Side-chain changes in a nanobody against a MarR-type protein

The target is a Bacteroidales protein with a MarR-type helix-turn-helix domain, and the sequence used may cover only one domain.

Target sequence: MDNHCIHKVHAIFRAVIEFERALEDTFNMNINELMLLCMLANTESLLAGEIACEMGLTRSNASKVIAALERKGYLKRQTCKHDSRCQRCSITENGRKQMEHINCKSFPTPPDLAAIIAQE

The site comprises helical residues (Met35, Met39, Gly49, Glu50, Cys53, Glu54, Met55, Arg59), loop residues (Thr43, Ser45, Leu46, Leu47, Asp83, Arg85, Cys86) and Arg88 on a strand. The binder is a 119-residue nanobody that engages it with all three complementarity-determining regions (CDRs).

Starting binder sequence: QVQLVESGGGLVQAGGSLRLSCAASGSLSHVVLMGWYRQAPGKQRELVAAIRRFWGPIYADSVKGRFTISRDNAKNTVYLQMNSLKPGDTAVYYCNLKQFRSDEKYAYWGQGTQVTVSS

Predicted complex (target, then binder):
């Protein structure tokens, strides 16, 4: 890997850190929580194993993200009808309101992240 | 309990086009991927294109710009538009579906449809 690649990788890394800091300050959520909330807003429900797999998280880390959204009142869970080990997660009305709030608020993308995303 | 029915294969001359369809039926739950693989005689089965539920489509490098995958959610059907076909695209094309049931991921395959591209 040459010097140009690592500079670009590090710039992306810093931009993501800045984005997450701004996200936490504004909405009290981290990137994984926002991503899960977004996924839930676009489907009826998600299985806990599905969440871990699709987000590239360990089951433990996915469980922490699920619990955080549940504590905030944005996610509800139900045991699956035919399998007591299966957990089904769905968005709550407050979760939908939070997604609408995030979508309506002009939330600036950090300049470094915007420049990197704009590259094709 | 999940059935995948492919259609649209056949014989076509190089430079021509075909459109493959794959209709999914049965016990569909939390489908996360639908797509196409192909296998030529004596070769390993390889990914051609897939649509993921939450992520953009994936294409093999050899088909980018020539093939387009699309999905009709209401019909649980995925389509592969194959343009600018080459003899090297000759293979059996298999529909693939992946879904979650009770926290486990399952994969399903169609019977395959032959695509033959003549010089």
């Amino acid at each position: 890997m040459d010097n140009h690649c690592i500079h670009k990788v590090h710039a992306i890394f810093r931009a993501v850190i800045e984005f997450e800091r701004a996200l936490e300050d504004t909405f009290n959520m981290n990137i994984n929580e926002l991503m899960l909330l977004c996924m839930l807003a676009n489907t009826e429900s998600l299985l806990a194993g599905e969440i871990a797999c699709e987000m590239g998280l360990t089951r433990s880390n996915a469980s922490k993200v699920i619990a955080a959204l549940e504590r905030k009142g944005y996610l509800k869970r139900q045991t699956c009808k035919h399998d007591s080990r299966c957990q089904r997660c769905s968005i709550t009305e407050n979760g939908r309101k939070q997604m609408e709030h995030i979508n309506c608020k002009s939330f600036p993308t950090p300049p470094d992240l915007a420049a990197i995303i704009a590259q094709e | 309990q999940v059935q995948l029915v492919e259609s649209g294969g056949g014989l076509v001359q190089a430079g021509g086009s075909l459109r493959l369809s794959c209709a999914a039926s049965g016990s569909l739950s939390h489908v996360v991927l639908m797509g196409w693989y192909r296998q030529a005689p004596g070769k390993q089965r390889e990914l051609v294109a897939a649509i993921r539920r939450f992520w953009g489509p994936i294409y093999a490098d050899s088909v980018k710009g020539r093939f387009t995958i699309s999905r009709d959610n209401a019909k649980n059907t995925v389509y592969l538009q194959m343009n600018s076909l080459k003899p090297g695209d000759t293979a059996v094309y298999y529909c693939n579906l992946k879904q979650f049931r009770s926290d486990e991921k399952y994969a399903y395959w169609g019977q395959g449809t032959q695509v033959t591209v003549s010089s």

Numbering runs sequentially along each chain and follows no antibody scheme. All structures and outcomes are computed, and none has been confirmed by experiment. Each trial alters the current lead, which at first is the starting design.

Trial 1. W55K replaces the binder's Trp55 in CDR2, which rests against target Met35 and hydrogen-bonds to Glu54. In comparison to the current lead, the variant shows a predicted loss of affinity. It cannot be placed reliably on the target. Lysine could in principle pair with Glu54, but it probably makes a poor substitute for an aromatic face beside the methionine. The change is dropped.

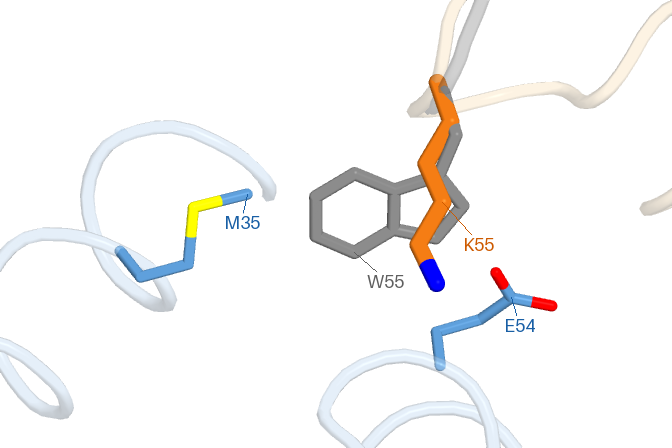
W55K near target Met35 and Glu54, with the old side chain in gray, the new one in orange and target residues in blue. The close-ups each come from a single predicted structure, whose polar contacts are dashed; the text goes by what most predictions agree on, which may be fewer bonds.

Trial 2. R101I+S102T alters CDR3, where binder Arg101 only grazes target Leu47 and binder Ser102 hydrogen-bonds to target Asp83. For this variant, we expect binding on par with the current lead's. Ile101 makes no consistent contact, Thr102 trades the hydrogen bond for contact with target Cys86, and binder His30 loses touch with target Ser45. The original contacts at these two positions may contribute little, or the effects may cancel. Neither change is kept.

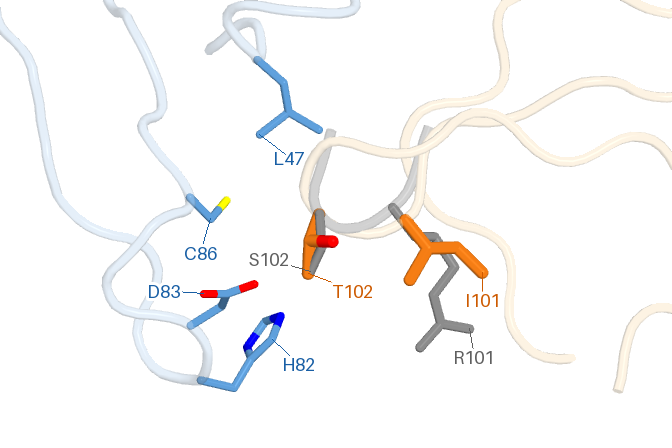
R101I+S102T beside target Leu47, His82, Asp83 and Cys86.

Trial 3. H30Q acts on CDR1, where binder His30 lies against target Ser45, Leu46, Leu47 and Glu50 and hydrogen-bonds to that glutamate. The variant is predicted to bind less tightly than the current lead, and its position on the target is uncertain. Glutamine can form hydrogen bonds, but it may lack the flat surface or the capacity for positive charge that suits this spot beside Glu50. His30 stays.

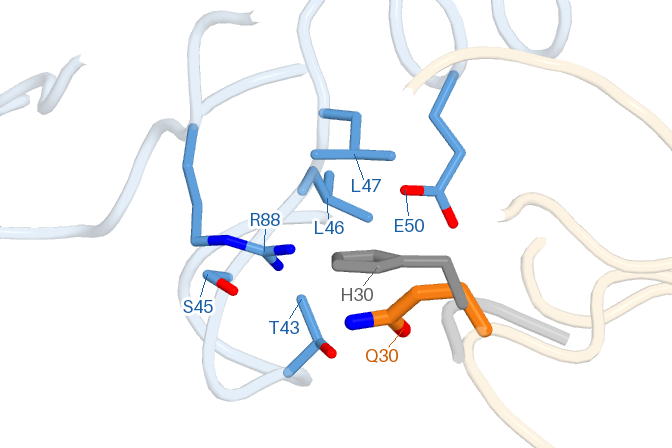
H30Q among target Thr43, Ser45, Leu46, Leu47, Glu50 and Arg88.

Trial 4. D103Y replaces the binder's Asp103 in CDR3, which hydrogen-bonds to the backbone of target Gly49 and forms a salt bridge with Arg59. Its own backbone also hydrogen-bonds to Arg59. Carrying D103Y, the binder is expected to attach less firmly, and no dependable binding arrangement emerges. The large ring may fit poorly here, although the trial cannot separate added bulk from the loss of the aspartate's interactions. The change is discarded.

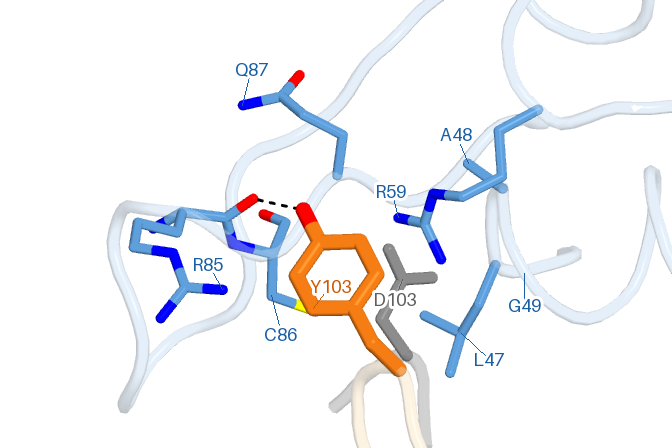
D103Y with target Leu47, Gly49, Arg59, Arg85 and Cys86.

Trial 5. F54E changes the binder's Phe54 in CDR2, whose ring sits against target Met39 and Leu46. The predicted consequence is greatly weakened binding, with no well-defined complex. Glutamate likely fails twice over, putting a charge against a nonpolar patch and bringing it near the target's own Glu50 and Glu54. The current lead is unchanged.

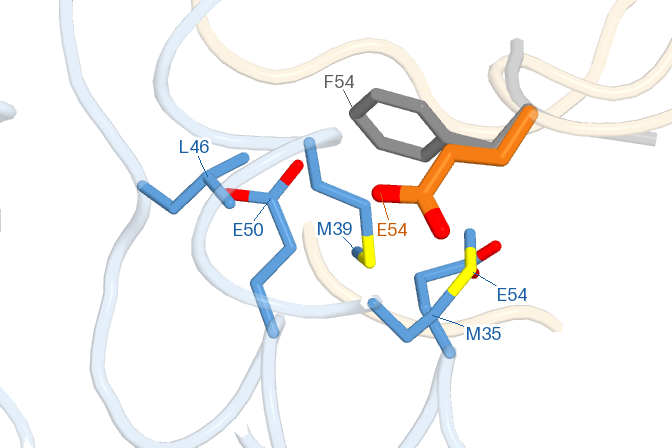
F54E, overlaid on the earlier design's pose, near target Met35, Met39, Leu46, Glu50 and Glu54.

Trial 6. H30R replaces binder His30, which contacts target Ser45 through Leu47 and hydrogen-bonds to Glu50. In silico, affinity improves over the current lead. Arg30 forms a salt bridge with Glu50, hydrogen-bonds to Ser45, including its backbone, and lies along Leu47 and Glu50. Elsewhere, binder Phe54 gains contact with target Glu54 and binder Asp103 with target Leu47, while binder Val32 loses contact with Glu50. Arginine's flat, charged end group can serve several partners at once, which plausibly outweighs the like charge of nearby target Arg88. H30R is carried forward.

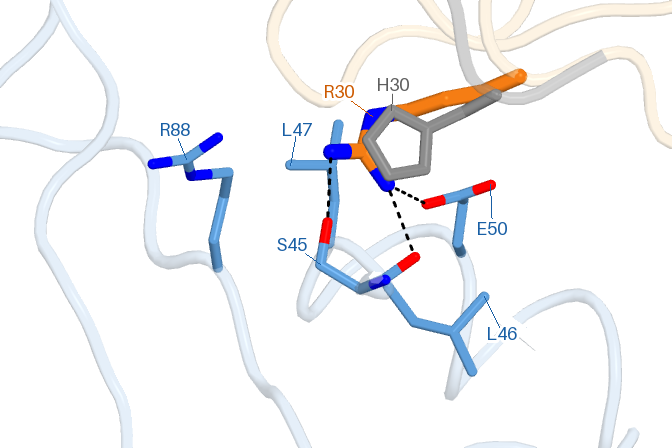
H30R beside target Ser45, Leu46, Leu47, Glu50 and Arg88.

Trial 7. F54V shortens binder Phe54, which now touches target Met39, Leu46 and Glu54. Relative to the current lead, the binder shows a large predicted loss of affinity, and its placement becomes unreliable. Valine is nonpolar but small and branched close to the backbone, so it probably cannot span the surface that the ring covers. Phe54 is retained.

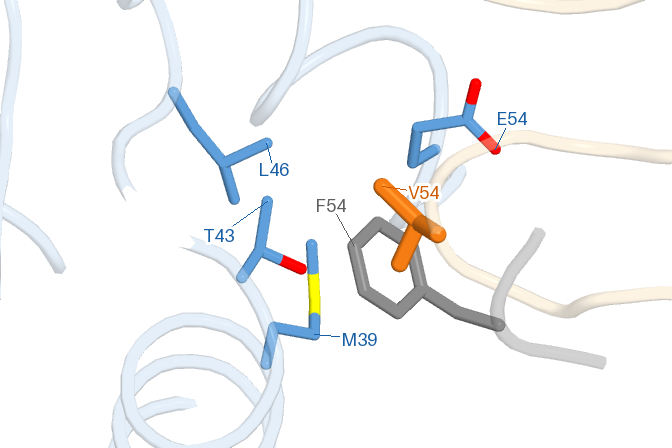
F54V with target Met39, Thr43, Leu46 and Glu54.

Trial 8. F100N replaces the binder's Phe100 in CDR3, which lies over target Gly49, Glu50 and Cys53. We expect binding to be far weaker than the current lead's, and the variant has no clear docking position. Because glycine lacks a side chain, it leaves a stretch of helix that a flat ring can approach closely. The smaller, polar asparagine likely covers this surface poorly, and the change is not kept.

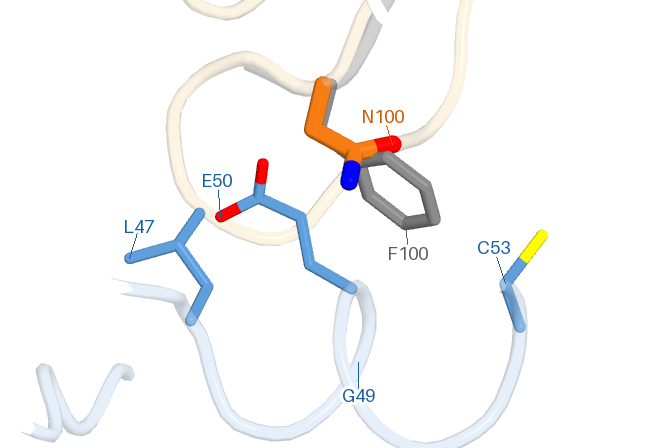
F100N, superposed on the earlier design's pose, over target Leu47, Gly49, Glu50 and Cys53.

Trial 9. F54K+F100M replaces two binder rings, Phe54 against target Met39, Leu46 and Glu54, and Phe100 against target Gly49, Glu50 and Cys53. This variant is predicted to bind much less tightly than the current lead. Neither new side chain can be located with confidence. Flexible chains presumably reproduce the rings' packing poorly, but the paired changes do not show whether methionine alone would be tolerated at position 100. Both are dropped.

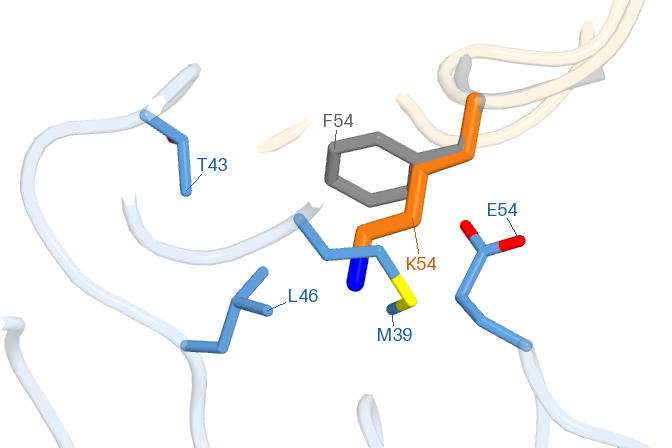
F54K, laid onto the earlier design's pose, near target Met39, Thr43, Leu46 and Glu54.

Trial 10. R30N+D103F alters binder Arg30, which bonds to target Ser45 and Glu50 and touches Leu47, and binder Asp103, which engages target Leu47, Gly49 and Arg59. With both changes, the binder is expected to attach far less firmly, and the modelled complex is too uncertain to interpret. A neutral amide at position 30 and an aromatic ring at position 103 each proved unfavorable in an earlier trial, so either or both may be responsible. The current lead stands.

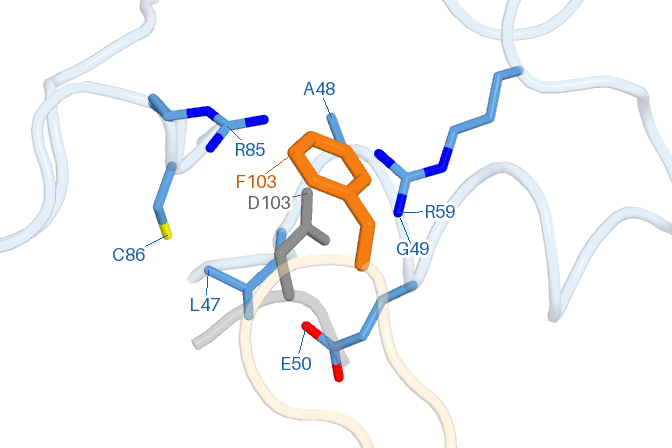
D103F, overlaid on the earlier design's pose, with target Leu47, Gly49, Glu50, Arg59, Arg85 and Cys86.

Trial 11. W55Y exchanges binder Trp55, which contacts target Met35 and hydrogen-bonds to Glu54, including its backbone. The computed result is strengthened binding. Tyr55 keeps the Met35 contact but loses the hydrogen bonds, so the contacts do not explain the gain. Taken with W55K, the result suggests that an aromatic ring beside Met35 matters more than bonding to Glu54 from this position. W55Y joins H30R in the current lead.

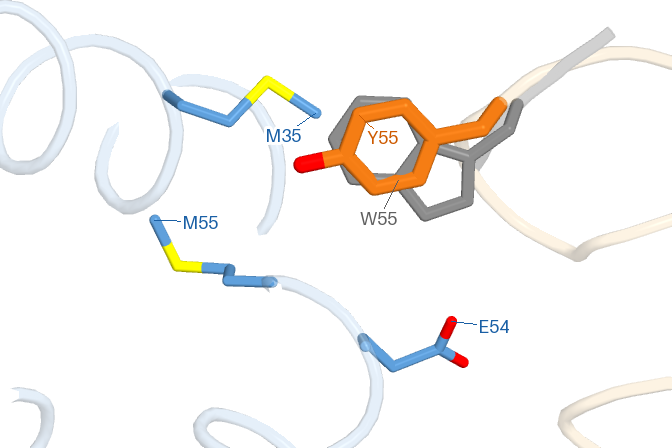
W55Y near target Met35, Glu54 and Met55.

Trial 12. R30K+S102T changes binder Arg30, with its links to target Ser45, Leu47 and Glu50, and binder Ser102, which hydrogen-bonds to target Asp83. In silico, affinity declines relative to the current lead. Lys30 merely rests against Glu50, without the salt bridge or the Ser45 bonds, and Thr102 has no lasting contact. Binder Asp103 loses its hold on target Leu47 and Gly49, while binder Arg53 gains a hydrogen bond to target Thr43. The lost contacts suggest that positive charge alone cannot replace arginine's end group, although S102T may share the responsibility. Neither change is adopted.

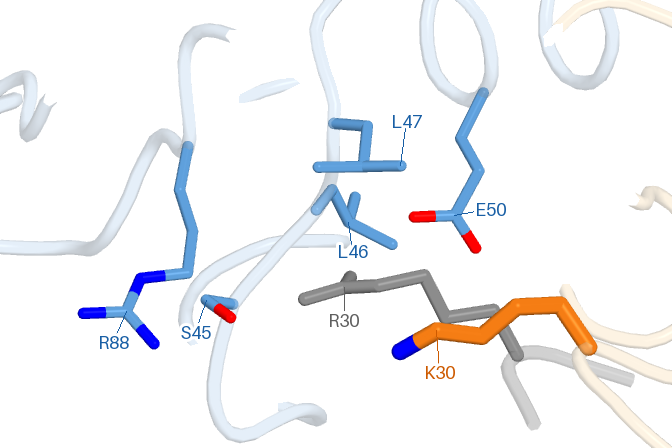
R30K among target Ser45, Leu46, Leu47, Glu50 and Arg88.

Trial 13. S102D places an acid at binder Ser102, the hydrogen-bond partner of target Asp83. Compared with the current lead, the binder shows essentially no change in predicted affinity. Asp102 only brushes target Leu47, His82 and Asp83. The serine's hydrogen bond therefore appears dispensable, and the acid may sit loosely enough to avoid much repulsion from Asp83. With no gain, Ser102 stays.

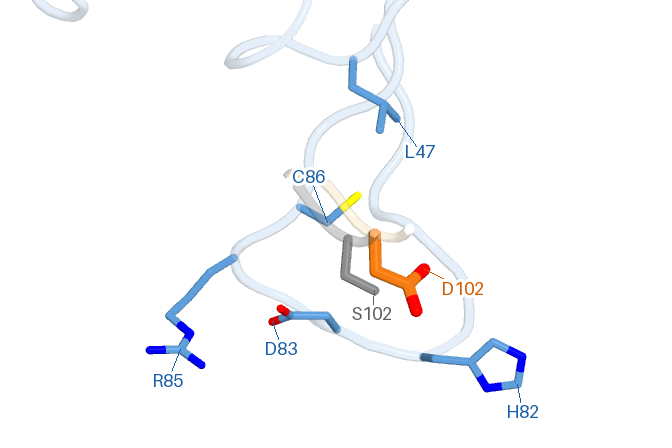
S102D beside target Leu47, His82, Asp83, Arg85 and Cys86.

Trial 14. S102L introduces a nonpolar side chain at the same binder serine, which hydrogen-bonds to target Asp83. For this variant, we expect much weaker binding than the current lead's, and no trustworthy pose is obtained. Loss of the hydrogen bond is an unlikely cause, since S102D loses it without penalty. Leucine more probably suits the polar surroundings poorly or disturbs the shape of CDR3. The change is discarded.

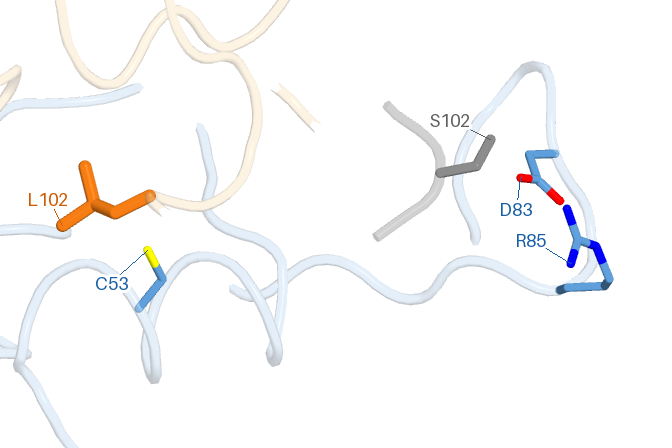
S102L, superposed on the earlier design's pose, near target Cys53, Asp83 and Arg85.

Trial 15. R53Q+S102D alters the binder's Arg53 in CDR2, which forms salt bridges with target Glu50 and Glu54, and binder Ser102, which bonds to target Asp83. The variant is predicted to bind far less tightly than the current lead. Gln53 only skims target Thr43, and Asp102 only skims Leu47. Binder Arg30 gains a hydrogen bond to Thr43 but loses one to Ser45, along with its Leu47 contact. Since S102D alone is neutral on this same design, the likely cause is R53Q and the removal of positive charge beside the glutamates. Both changes are dropped.

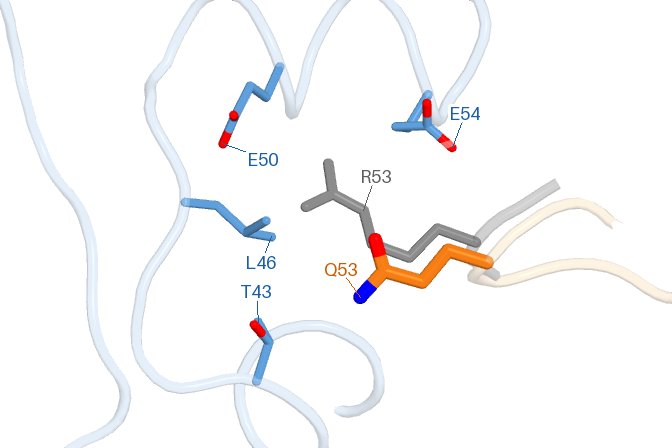
R53Q with target Thr43, Leu46, Glu50 and Glu54.

Trial 16. F54L substitutes leucine for binder Phe54, which covers target Met39, Leu46 and Glu54. Carrying F54L, the binder is expected to attach much less firmly, and its orientation on the target is unresolved. Even a fairly large nonpolar side chain thus falls short. Together with the other substitutions here, this points to a need for the ring's size and flat shape. Phe54 remains.

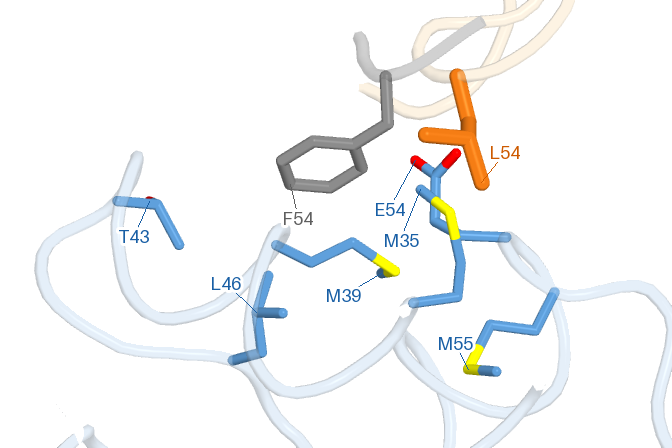
F54L among target Met35, Met39, Thr43, Leu46, Glu54 and Met55.

Trial 17. D103I+K105E changes two CDR3 residues of the binder. Asp103 touches target Leu47, hydrogen-bonds with Gly49 and Arg59 and forms a salt bridge with the latter, while Lys105 lies against target Cys53. The predicted effect is stronger binding. Ile103 gives up the salt bridge and the Leu47 and Gly49 contacts, keeps its backbone bond to Arg59, and settles against target Arg85 and Cys86. Glu105 still contacts Cys53. A compact branched side chain may fit where aromatic rings do not, and the glutamate may offset the negative charge removed from CDR3. Neither change is tested alone, so the gain belongs to the pair, and both are carried forward.

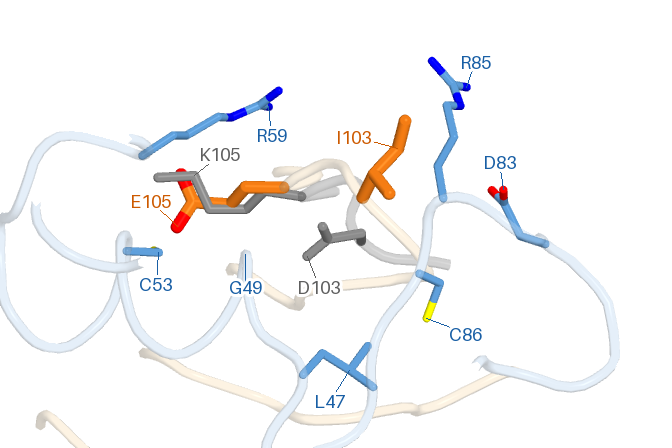
D103I+K105E with target Leu47, Gly49, Cys53, Arg59, Arg85 and Cys86.

Trial 18. R53H replaces binder Arg53, which lies along target Glu54 and forms salt bridges with it and Glu50. In silico, affinity falls sharply relative to the current lead. His53 makes only marginal contact with Glu54, and binder Arg30 loses its Ser45 bonds and Leu47 contact. New contacts from binder Val32 to target Glu50 and from binder Tyr55 to target Met55 evidently do not compensate. Like glutamine, histidine is shorter than arginine and mostly neutral, so it probably cannot bridge the glutamates. Arg53 is kept.

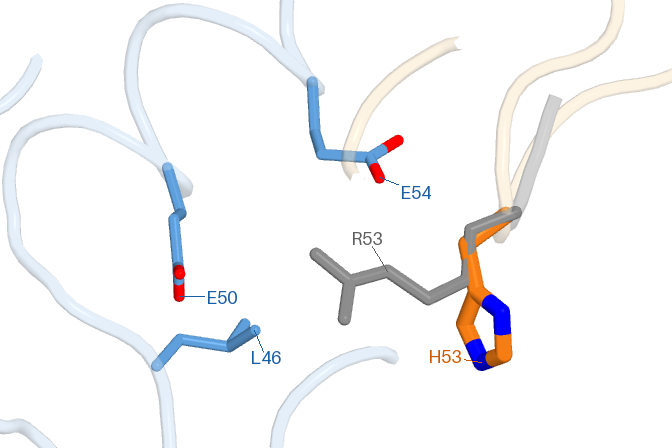
R53H near target Leu46, Glu50 and Glu54.

The best design overall comes from trial 17 and carries H30R+W55Y+D103I+K105E. It is predicted to bind far more strongly than the starting design, and its modelled interface is of moderate confidence.

Final binder sequence: QVQLVESGGGLVQAGGSLRLSCAASGSLSRVVLMGWYRQAPGKQRELVAAIRRFYGPIYADSVKGRFTISRDNAKNTVYLQMNSLKPGDTAVYYCNLKQFRSIEEYAYWGQGTQVTVSS

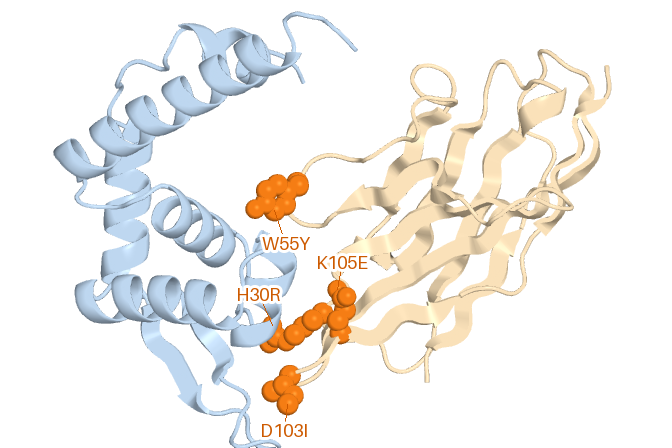
The whole final complex, with the target in pale blue, the binder in pale orange and side chains that differ from the start as orange spheres.

For this target, the predictions favor arginines facing the acidic pair Glu50 and Glu54, flanked by aromatic rings. Binder Arg53 bridges both glutamates, while binder Arg30 pairs with Glu50 and bonds to target Ser45. Binder position 54 prefers phenylalanine against target Met39 and Leu46, as does position 100 over target Gly49 and Cys53. At position 55, tyrosine beside target Met35 is favored over tryptophan. In CDR3, Ile103 and Glu105 are favored as a pair, with the isoleucine against target Arg85 and Cys86, and position 102 accepts a small polar residue.

The predictions argue against shorter or neutral replacements for either arginine, and probably against lysine at position 30. They also disfavor nonaromatic residues at position 54, lysine at 55, asparagine at 100, leucine at 102 and aromatic rings at 103. Polar contacts appear to differ in value: those made by the two arginines seem to anchor the interface, whereas those from the side chains at 55, 102 and 103 can be given up when the replacement suits its surroundings.